Side-chain swaps in a minibinder against an archaeal ParE toxin

The target was the ParE toxin of an archaeal type II toxin-antitoxin system, parDE.

Target sequence: MASGDQKFEVFLSDDALAALNGLDKPLRERVKKRLEALAMLRPARTLKKHPDVWVLEIGDYRALYLINKVAKTRTVFFIGSHKG

Starting binder sequence: QSLYLSSETIAKMARIVRMLERLLGKEQESGEIFNLKVEFALKLARMDLTDEEIERAVEEFARRLRAQ

Folding the sequences together gives this model.
């Protein structure tokens, strides 16, 4: 929402955007809202084997993202179900 | 694209991002440039390439970014 030094820009890779747009509308809107929150959200969890890959849990789905603290960006490169 | 992304592909993507960061640095990088690196790294990680082919592709990408 509002810009500031502590706010991160959130980008979606082409693959992540395609995955988001492939969700049916109610789920897509819920996931989109959670992704918008990444701009201000404190990162909490990485993948066990990949400590620089961050995870946002969204119900049965997860979004994987990378953080660049210098550019103040978070890039979501994967959105998918836990049940894969 | 599948709803699944293998741990091996994730590891390759993360490694490629780190290779690019070593070659190009992180300072003064725009968010758009970081996004391009992540997109490239993921695309490359999905290809069936040897480590040498990955290294060559990463170096060529870095060279093109520096030229701009």
């Amino acid at each position: 929402m509002a810009s500031g030094d502590q706010k991160f820009e959130v980008f979606l890779s082409d693959d992540a955007l395609a995955a988001l747009n492939g969700l049916d509308k109610p789920l897509r809107e819920r996931v989109k809202k959670r992704l918008e929150a990444l701009a201000m959200l404190r990162p909490a969890r990485t993948l066990k084997k990949h400590p620089d890959v961050w995870v946002l849990e969204i119900g049965d789905y997860r979004a994987l993202y990378l953080i660049n603290k210098v550019a103040k960006t978070r890039t979501v490169f994967f959105i998918g179900s836990h049940k894969g | 694209q599948s709803l699944y992304l293998s741990s091996e592909t994730i590891a390759k993507m993360a490694r490629i991002v780190r290779m690019l960061e070593r070659l190009l640095g992180k300072e003064q990088e725009s968010g758009e440039i970081f996004n391009l690196k992540v997109e490239f790294a993921l695309k490359l990680a999905r290809m069936d390439l040897t480590d040498e082919e990955i290294e060559r592709a990463v170096e060529e990408f870095a060279r093109r970014l520096r030229a701009q």

All the structures and binding effects described here were inferred by computation, and none was observed experimentally.

We began with p.Val38Asp in the binder's second helix, which was predicted to be detrimental to binding. Valine had rested against the target's Leu66 and Thr75, and with aspartate no reliable complex emerged. Burying a charge against that largely nonpolar patch was probably too costly. The starting design remained the parent sequence, the best so far and the base for further swaps.

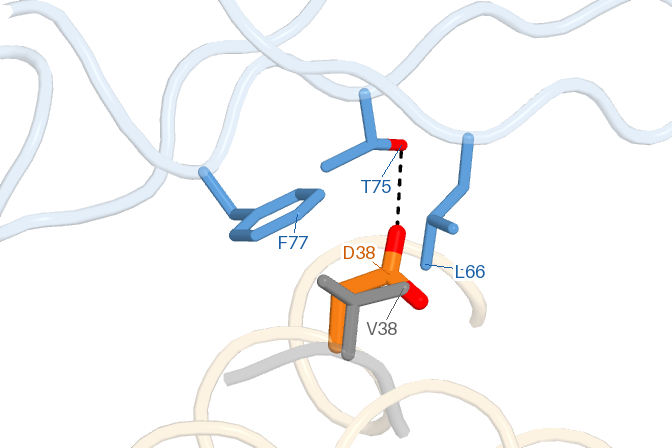
Close-up of p.Val38Asp near target Leu66, Thr75 and Phe77, with the old side chain gray, the new one orange and target residues blue. Throughout, dashed lines are the polar contacts of just the one model drawn; only those that persist from model to model count as bonds in the text.

One residue along, p.Glu39Asn sent predicted binding sharply upward. Glutamate had touched the target's Ser13 and Asp14 and hydrogen-bonded to the Asp14 backbone, but it brought negative charges close together. Asparagine kept those contacts and added a hydrogen bond to the Asp14 side chain, so a likely repulsion became an attraction. Binder Asn35 also gained a hydrogen bond to the backbone of target Leu12. This variant became the parent sequence.

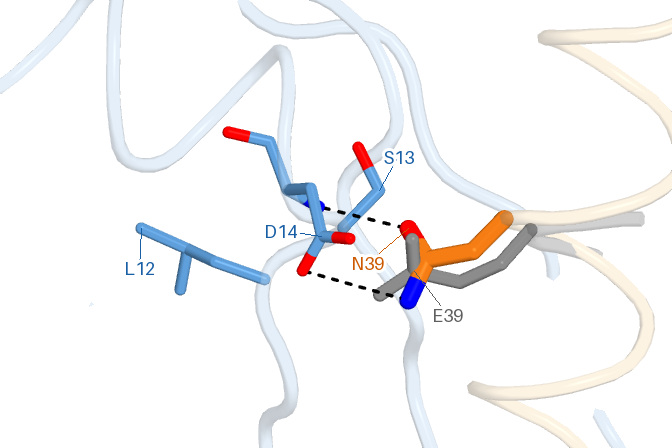
Close-up of p.Glu39Asn with target Leu12, Ser13 and Asp14.

Carrying p.Phe34Met, the binder was predicted to bind less well than the parent sequence. The ring, in the second helix, had lain against the target's Leu66, Asn68 and Thr75, whereas methionine only grazed Leu66 and Thr75. A slim, flexible chain apparently could not replace a broad, flat one, and Phe34 stayed.

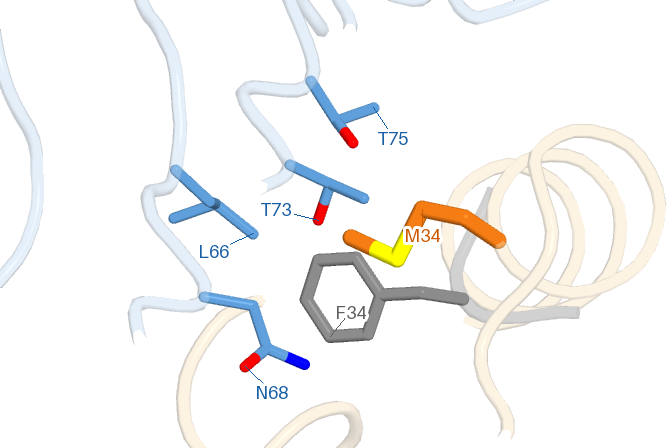
Close-up of p.Phe34Met with target Leu66, Asn68, Thr73 and Thr75.

As far as predicted binding went, p.Leu5Asn/p.Ile10Thr/p.Ala11Met/p.Glu29Ala was severely detrimental. In the parent sequence, Leu5 lay on the target's Phe77 and Phe78, Ile10 leaned on His50, Ala11 brushed it, and Glu29 hydrogen-bonded to Asn68. The variant had no dependable placement. Making the greasy positions 5 and 10 polar may have hurt, but no swap was isolated, and all were dropped.

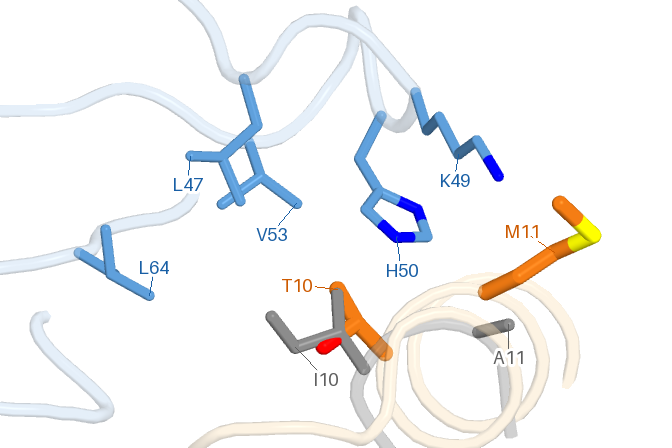
Close-up of p.Ile10Thr/p.Ala11Met with target Leu47, Lys49, His50, Val53 and Leu64.

For p.Ala14His/p.Phe34Leu/p.Asn35Trp/p.Asn39Thr, the predicted direction was steeply downward. Binder Ala14 had hardly reached target Asp52, but the other swaps replaced the Phe34 ring and the asparagines that hydrogen-bonded to target Leu12 and Asp14. Again the complex could not be modelled with confidence. Disturbing so much of the second helix's contact face was a plausible cause, and the set was discarded.

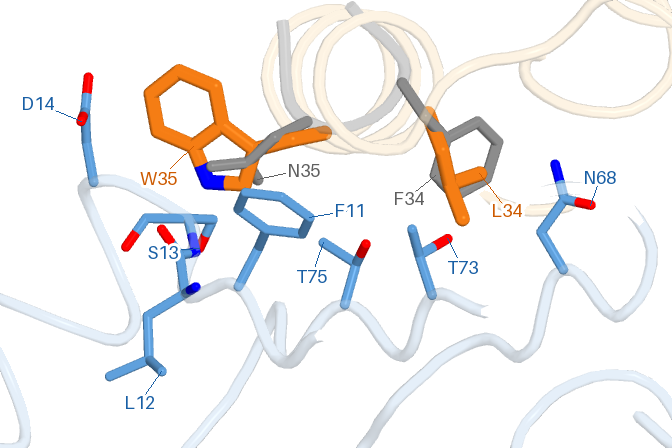
Close-up of p.Phe34Leu/p.Asn35Trp with target Phe11, Leu12, Ser13, Asp14, Asn68 and Thr75.

With p.Leu5Tyr/p.Arg46Met, the binder was essentially unchanged in predicted binding. Methionine gave up the salt bridge that Arg46, in the second helix, had made with target Asp15. Tyrosine, in the opening loop, kept leucine's contacts with target Phe77 and Phe78 and hydrogen-bonded to Asp15 itself, while binder Tyr4 engaged target Phe78 and the Ser81 backbone. Gains may have offset the loss, and the parent sequence stood.

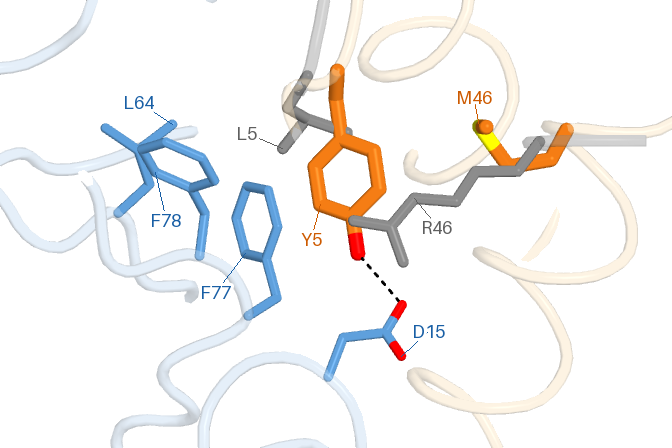
Close-up of p.Leu5Tyr/p.Arg46Met with target Asp15, Leu64, Phe77 and Phe78.

The pair p.Ile10Lys/p.Glu32Tyr was computed to be highly detrimental. Ile10, in the first helix, had touched target His50, and Glu32, in the second, had touched target Phe11. No trustworthy arrangement was found for the variant. Lysine may have been unwelcome in the largely hydrophobic surroundings of position 10, although the tyrosine could also have been responsible. Neither was kept.

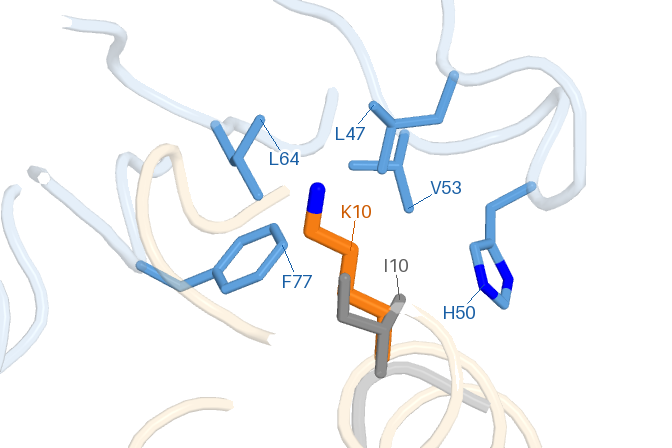
Close-up of p.Ile10Lys, laid onto the parent sequence's pose, with target Leu47, His50, Val53, Leu64 and Phe77.

Predicted binding also went far downward with p.Ser2Val/p.Phe34Ile. Position 2 only skimmed the target either way. Isoleucine left the target's Leu66 and Asn68 and sat against Phe11, Thr73 and Thr75, while binder Glu32 and Asn35 lost their contact with Phe11. Together with the methionine result, this suggested that position 34 needed the ring's shape as well as its greasiness. The pair was rejected.

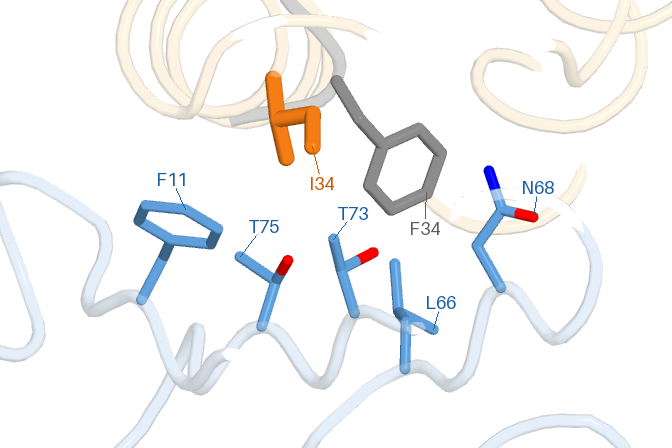
Close-up of p.Phe34Ile with target Phe11, Leu66, Asn68, Thr73 and Thr75.

Bearing p.Leu5Gln/p.Arg46Ser, the binder was impaired in predicted binding. Glutamine held on to target Phe78 but lost Phe77, and serine abandoned the salt bridge to Asp15. Unlike the earlier tyrosine, glutamine offered Asp15 no replacement partner, which may explain the different outcome. Leu5 and Arg46 were retained.

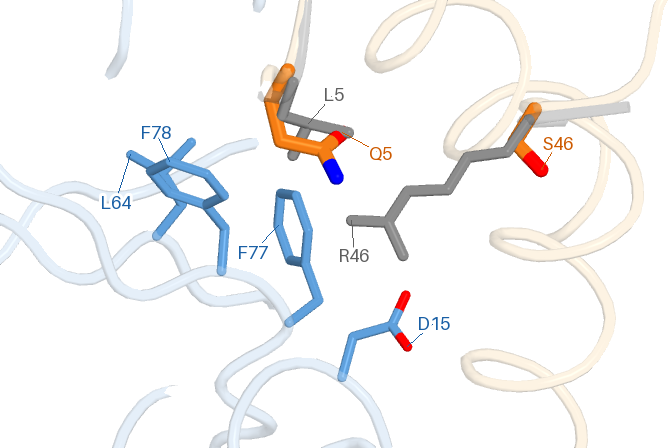
Close-up of p.Leu5Gln/p.Arg46Ser with target Asp15, Leu64, Phe77 and Phe78.

In the opening loop, p.Tyr4Pro was neutral as far as predicted binding went. Tyrosine had only brushed the target's Phe78 and Gly84, and proline made no lasting contact, so there was seemingly little to lose. The parent sequence stayed.

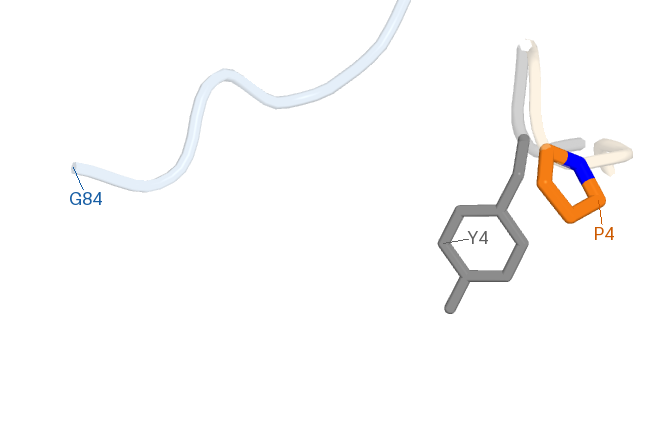
Close-up of p.Tyr4Pro with target Gly84.

At the same position, p.Tyr4Leu moved predicted binding in neither direction and was not adopted. Leucine also failed to settle on the target, supporting the view that this position contributed little.

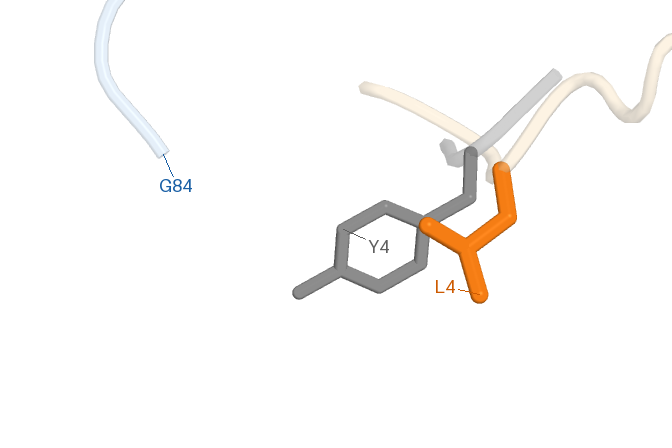
Close-up of p.Tyr4Leu with target Gly84.

Carrying p.Lys26Trp, in the loop between the helices, the binder was predicted to bind much as before. Lysine had just reached target Val70, and tryptophan found no steady partner. A large hydrophobic ring presumably gained nothing without a surface to cover, and it was left out.

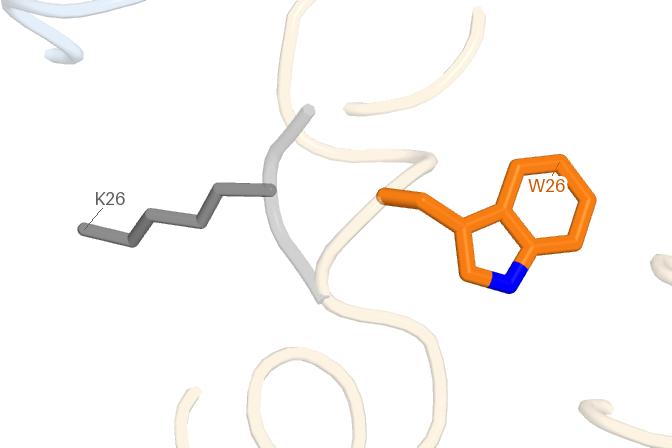
Close-up of p.Lys26Trp, with the old binder laid onto the new pose and no target residue near enough to draw.

The combination p.Leu5Trp/p.Asn35Tyr was predicted to be strongly detrimental. The binder shifted on the target. Position 5 moved from Phe77 and Phe78 to Asp52, Val53 and Leu66, and position 35 from Phe11 and Leu12 to Arg45, Leu47 and His82. Binder Ser7 and Ile10 both lost hold of target His50. One or both bulky rings may not have fitted the original arrangement, and neither went forward.

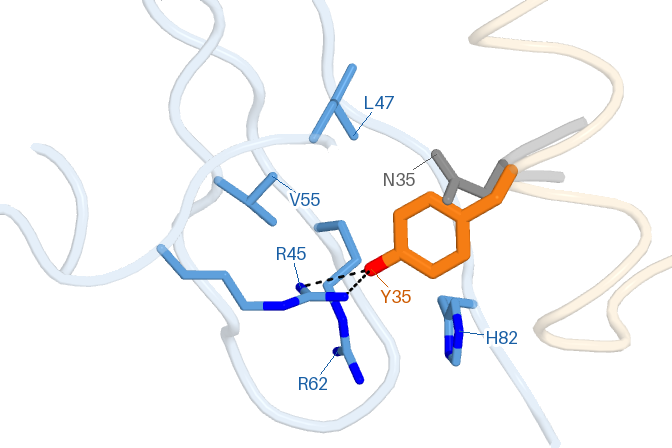
Close-up of p.Asn35Tyr, with the old binder laid onto the new pose, showing target Arg45, Leu47, Val55, Arg62 and His82.

With p.Ala11Pro, in the first helix, the computed direction was sharply downward. Proline pressed more closely on target His50 than alanine had, but binder Ser7 lost its hydrogen bonds to that histidine. Proline has no amide hydrogen to donate within a helix, so it probably distorted the turn that presented Ser7. Alanine stayed.

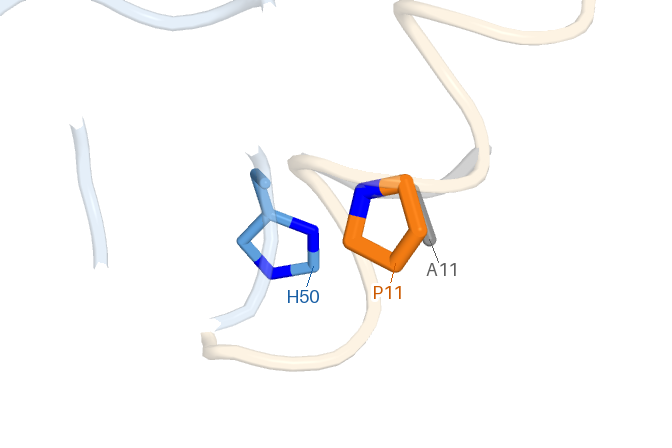
Close-up of p.Ala11Pro with target His50.

The binder carrying p.Tyr4His/p.Ser7Asp was about level with the parent sequence in predicted binding. Histidine merely grazed target Gly84. Aspartate traded serine's hydrogen bonds to target His50 for a salt bridge with neighbouring Lys49. The His50 bonds thus seemed replaceable when another polar contact took over, but the variant was not taken up.

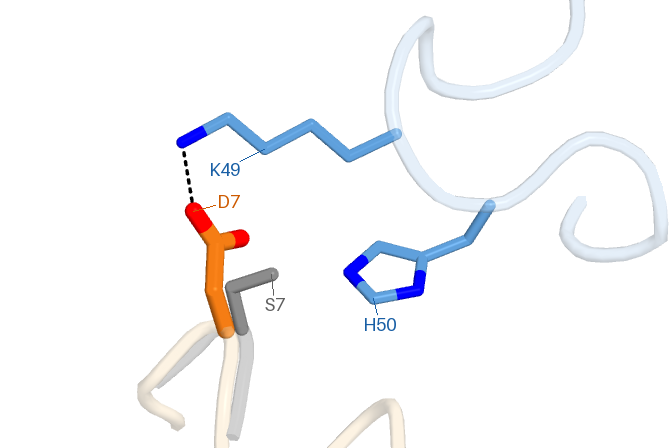
Close-up of p.Ser7Asp with target Lys49 and His50.

In the second helix, p.Asn35Leu/p.Lys37Ile was beneficial to predicted binding. Leucine gave up asparagine's hydrogen bond to the backbone of target Leu12 but stayed against Phe11, a natural partner for a nonpolar chain. Position 37 had no steady target contact before or after. Better hydrophobic contact or a more stable helix could have explained the gain, and the swaps were not separated. Both entered the parent sequence.

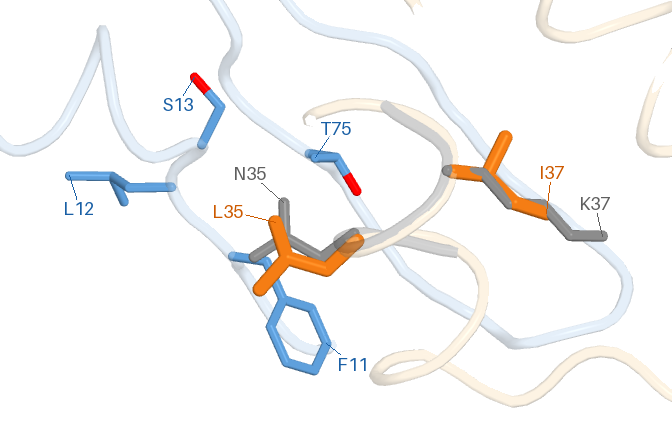
Close-up of p.Asn35Leu/p.Lys37Ile with target Phe11, Leu12, Ser13 and Thr75.

For p.Ala11Ser/p.Leu44Val, the prediction showed no clear movement. Serine, like alanine, only skimmed target His50, and position 44 stayed clear of the target with either residue. The interface was scarcely altered, and the parent sequence was kept.

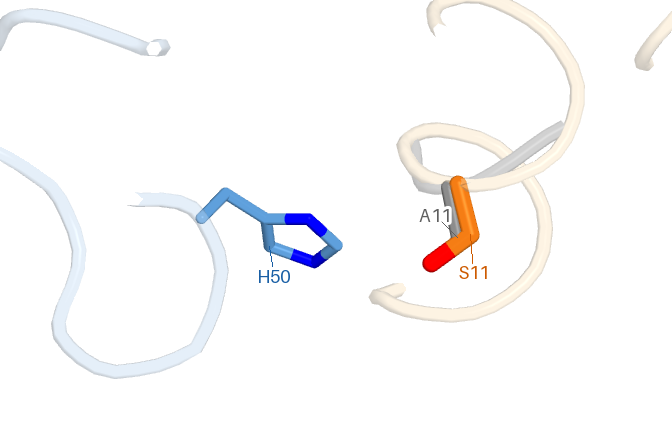
Close-up of p.Ala11Ser with target His50.

With p.Ala14Leu/p.Ser30Asp, the binder was again unchanged in predicted binding. Where alanine had only brushed target Asp52, leucine reached from the first helix to His50, Asp52, Val53 and Leu66. Position 30 remained marginal beside target Ala71. Binder Gln28 took over hydrogen bonding to target Asn68 from Glu29, and binder Phe34 lost contact with target Thr75. The extra packing may have been cancelled by these rearrangements, and the variant was set aside.

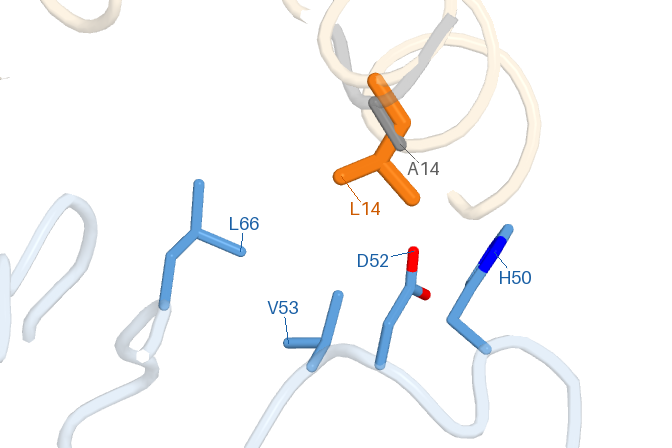
Close-up of p.Ala14Leu with target His50, Asp52, Val53 and Leu66.

As far as predicted binding went, p.Ala11Ser/p.Ala14Leu/p.Glu21Val/p.Glu29Val was beneficial. Ser11 still only skimmed target His50, while Leu14 settled on the nonpolar Val53 and Leu66. Val21 lost glutamate's faint touch on target Asn68, and Val29 exchanged a hydrogen bond to Asn68 for glancing contacts with it and Ala71. Since the first two swaps had appeared in neutral variants, removing the glutamates may have mattered, alone or together with Leu14. The contacts did not settle this, and all four swaps were kept.

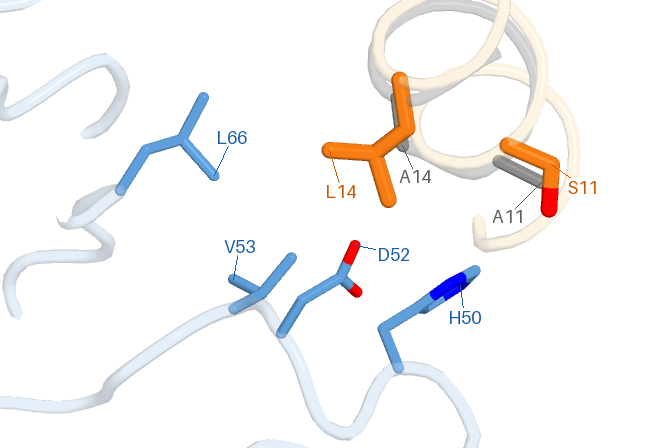
Close-up of p.Ala11Ser/p.Ala14Leu with target His50, Asp52, Val53 and Leu66.

That variant was the best overall, with a confidently modelled interface and far better predicted binding than the start. It carried p.Ala11Ser/p.Ala14Leu/p.Glu21Val/p.Glu29Val/p.Asn35Leu/p.Lys37Ile/p.Glu39Asn.

Final binder sequence: QSLYLSSETISKMLRIVRMLVRLLGKEQVSGEIFLLIVNFALKLARMDLTDEEIERAVEEFARRLRAQ

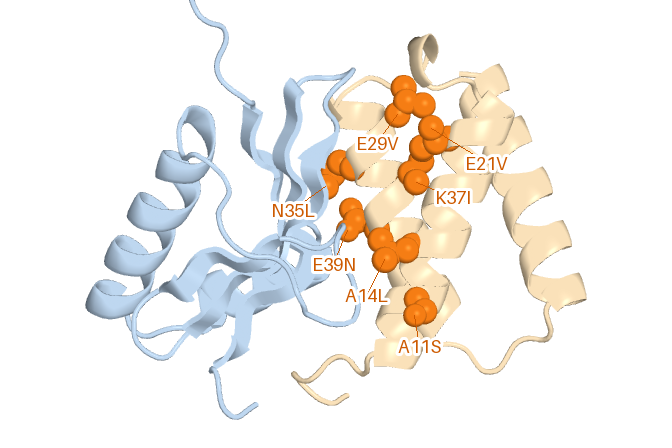
The whole final complex, with the target pale blue, the binder pale orange and the side chains that differ from the start as orange spheres.

So what did this target want? The predictions favored nonpolar cover for its strands: the binder's Phe34 ring over Leu66, Asn68 and Thr75, Val38 against Thr75, and leucine or tyrosine at position 5 against Phe77 and Phe78. Binder Leu35 on target Phe11, and Leu14 on target Val53 and Leu66, fitted that pattern, although each arrived with other swaps.

At the polar edges, the predictions favored a neutral hydrogen-bonding residue, Asn39, facing target Asp14, the clearest single gain. They also favored a partner for target Asp15, such as Arg46, and a polar residue at position 7 for target His50 or Lys49. Binder positions 4 and 26 appeared tolerant. The predictions argued against acids at binder positions 38 and 39, proline at 11, losing the ring at 34 and, less certainly, polar residues at 10 or large rings at 35.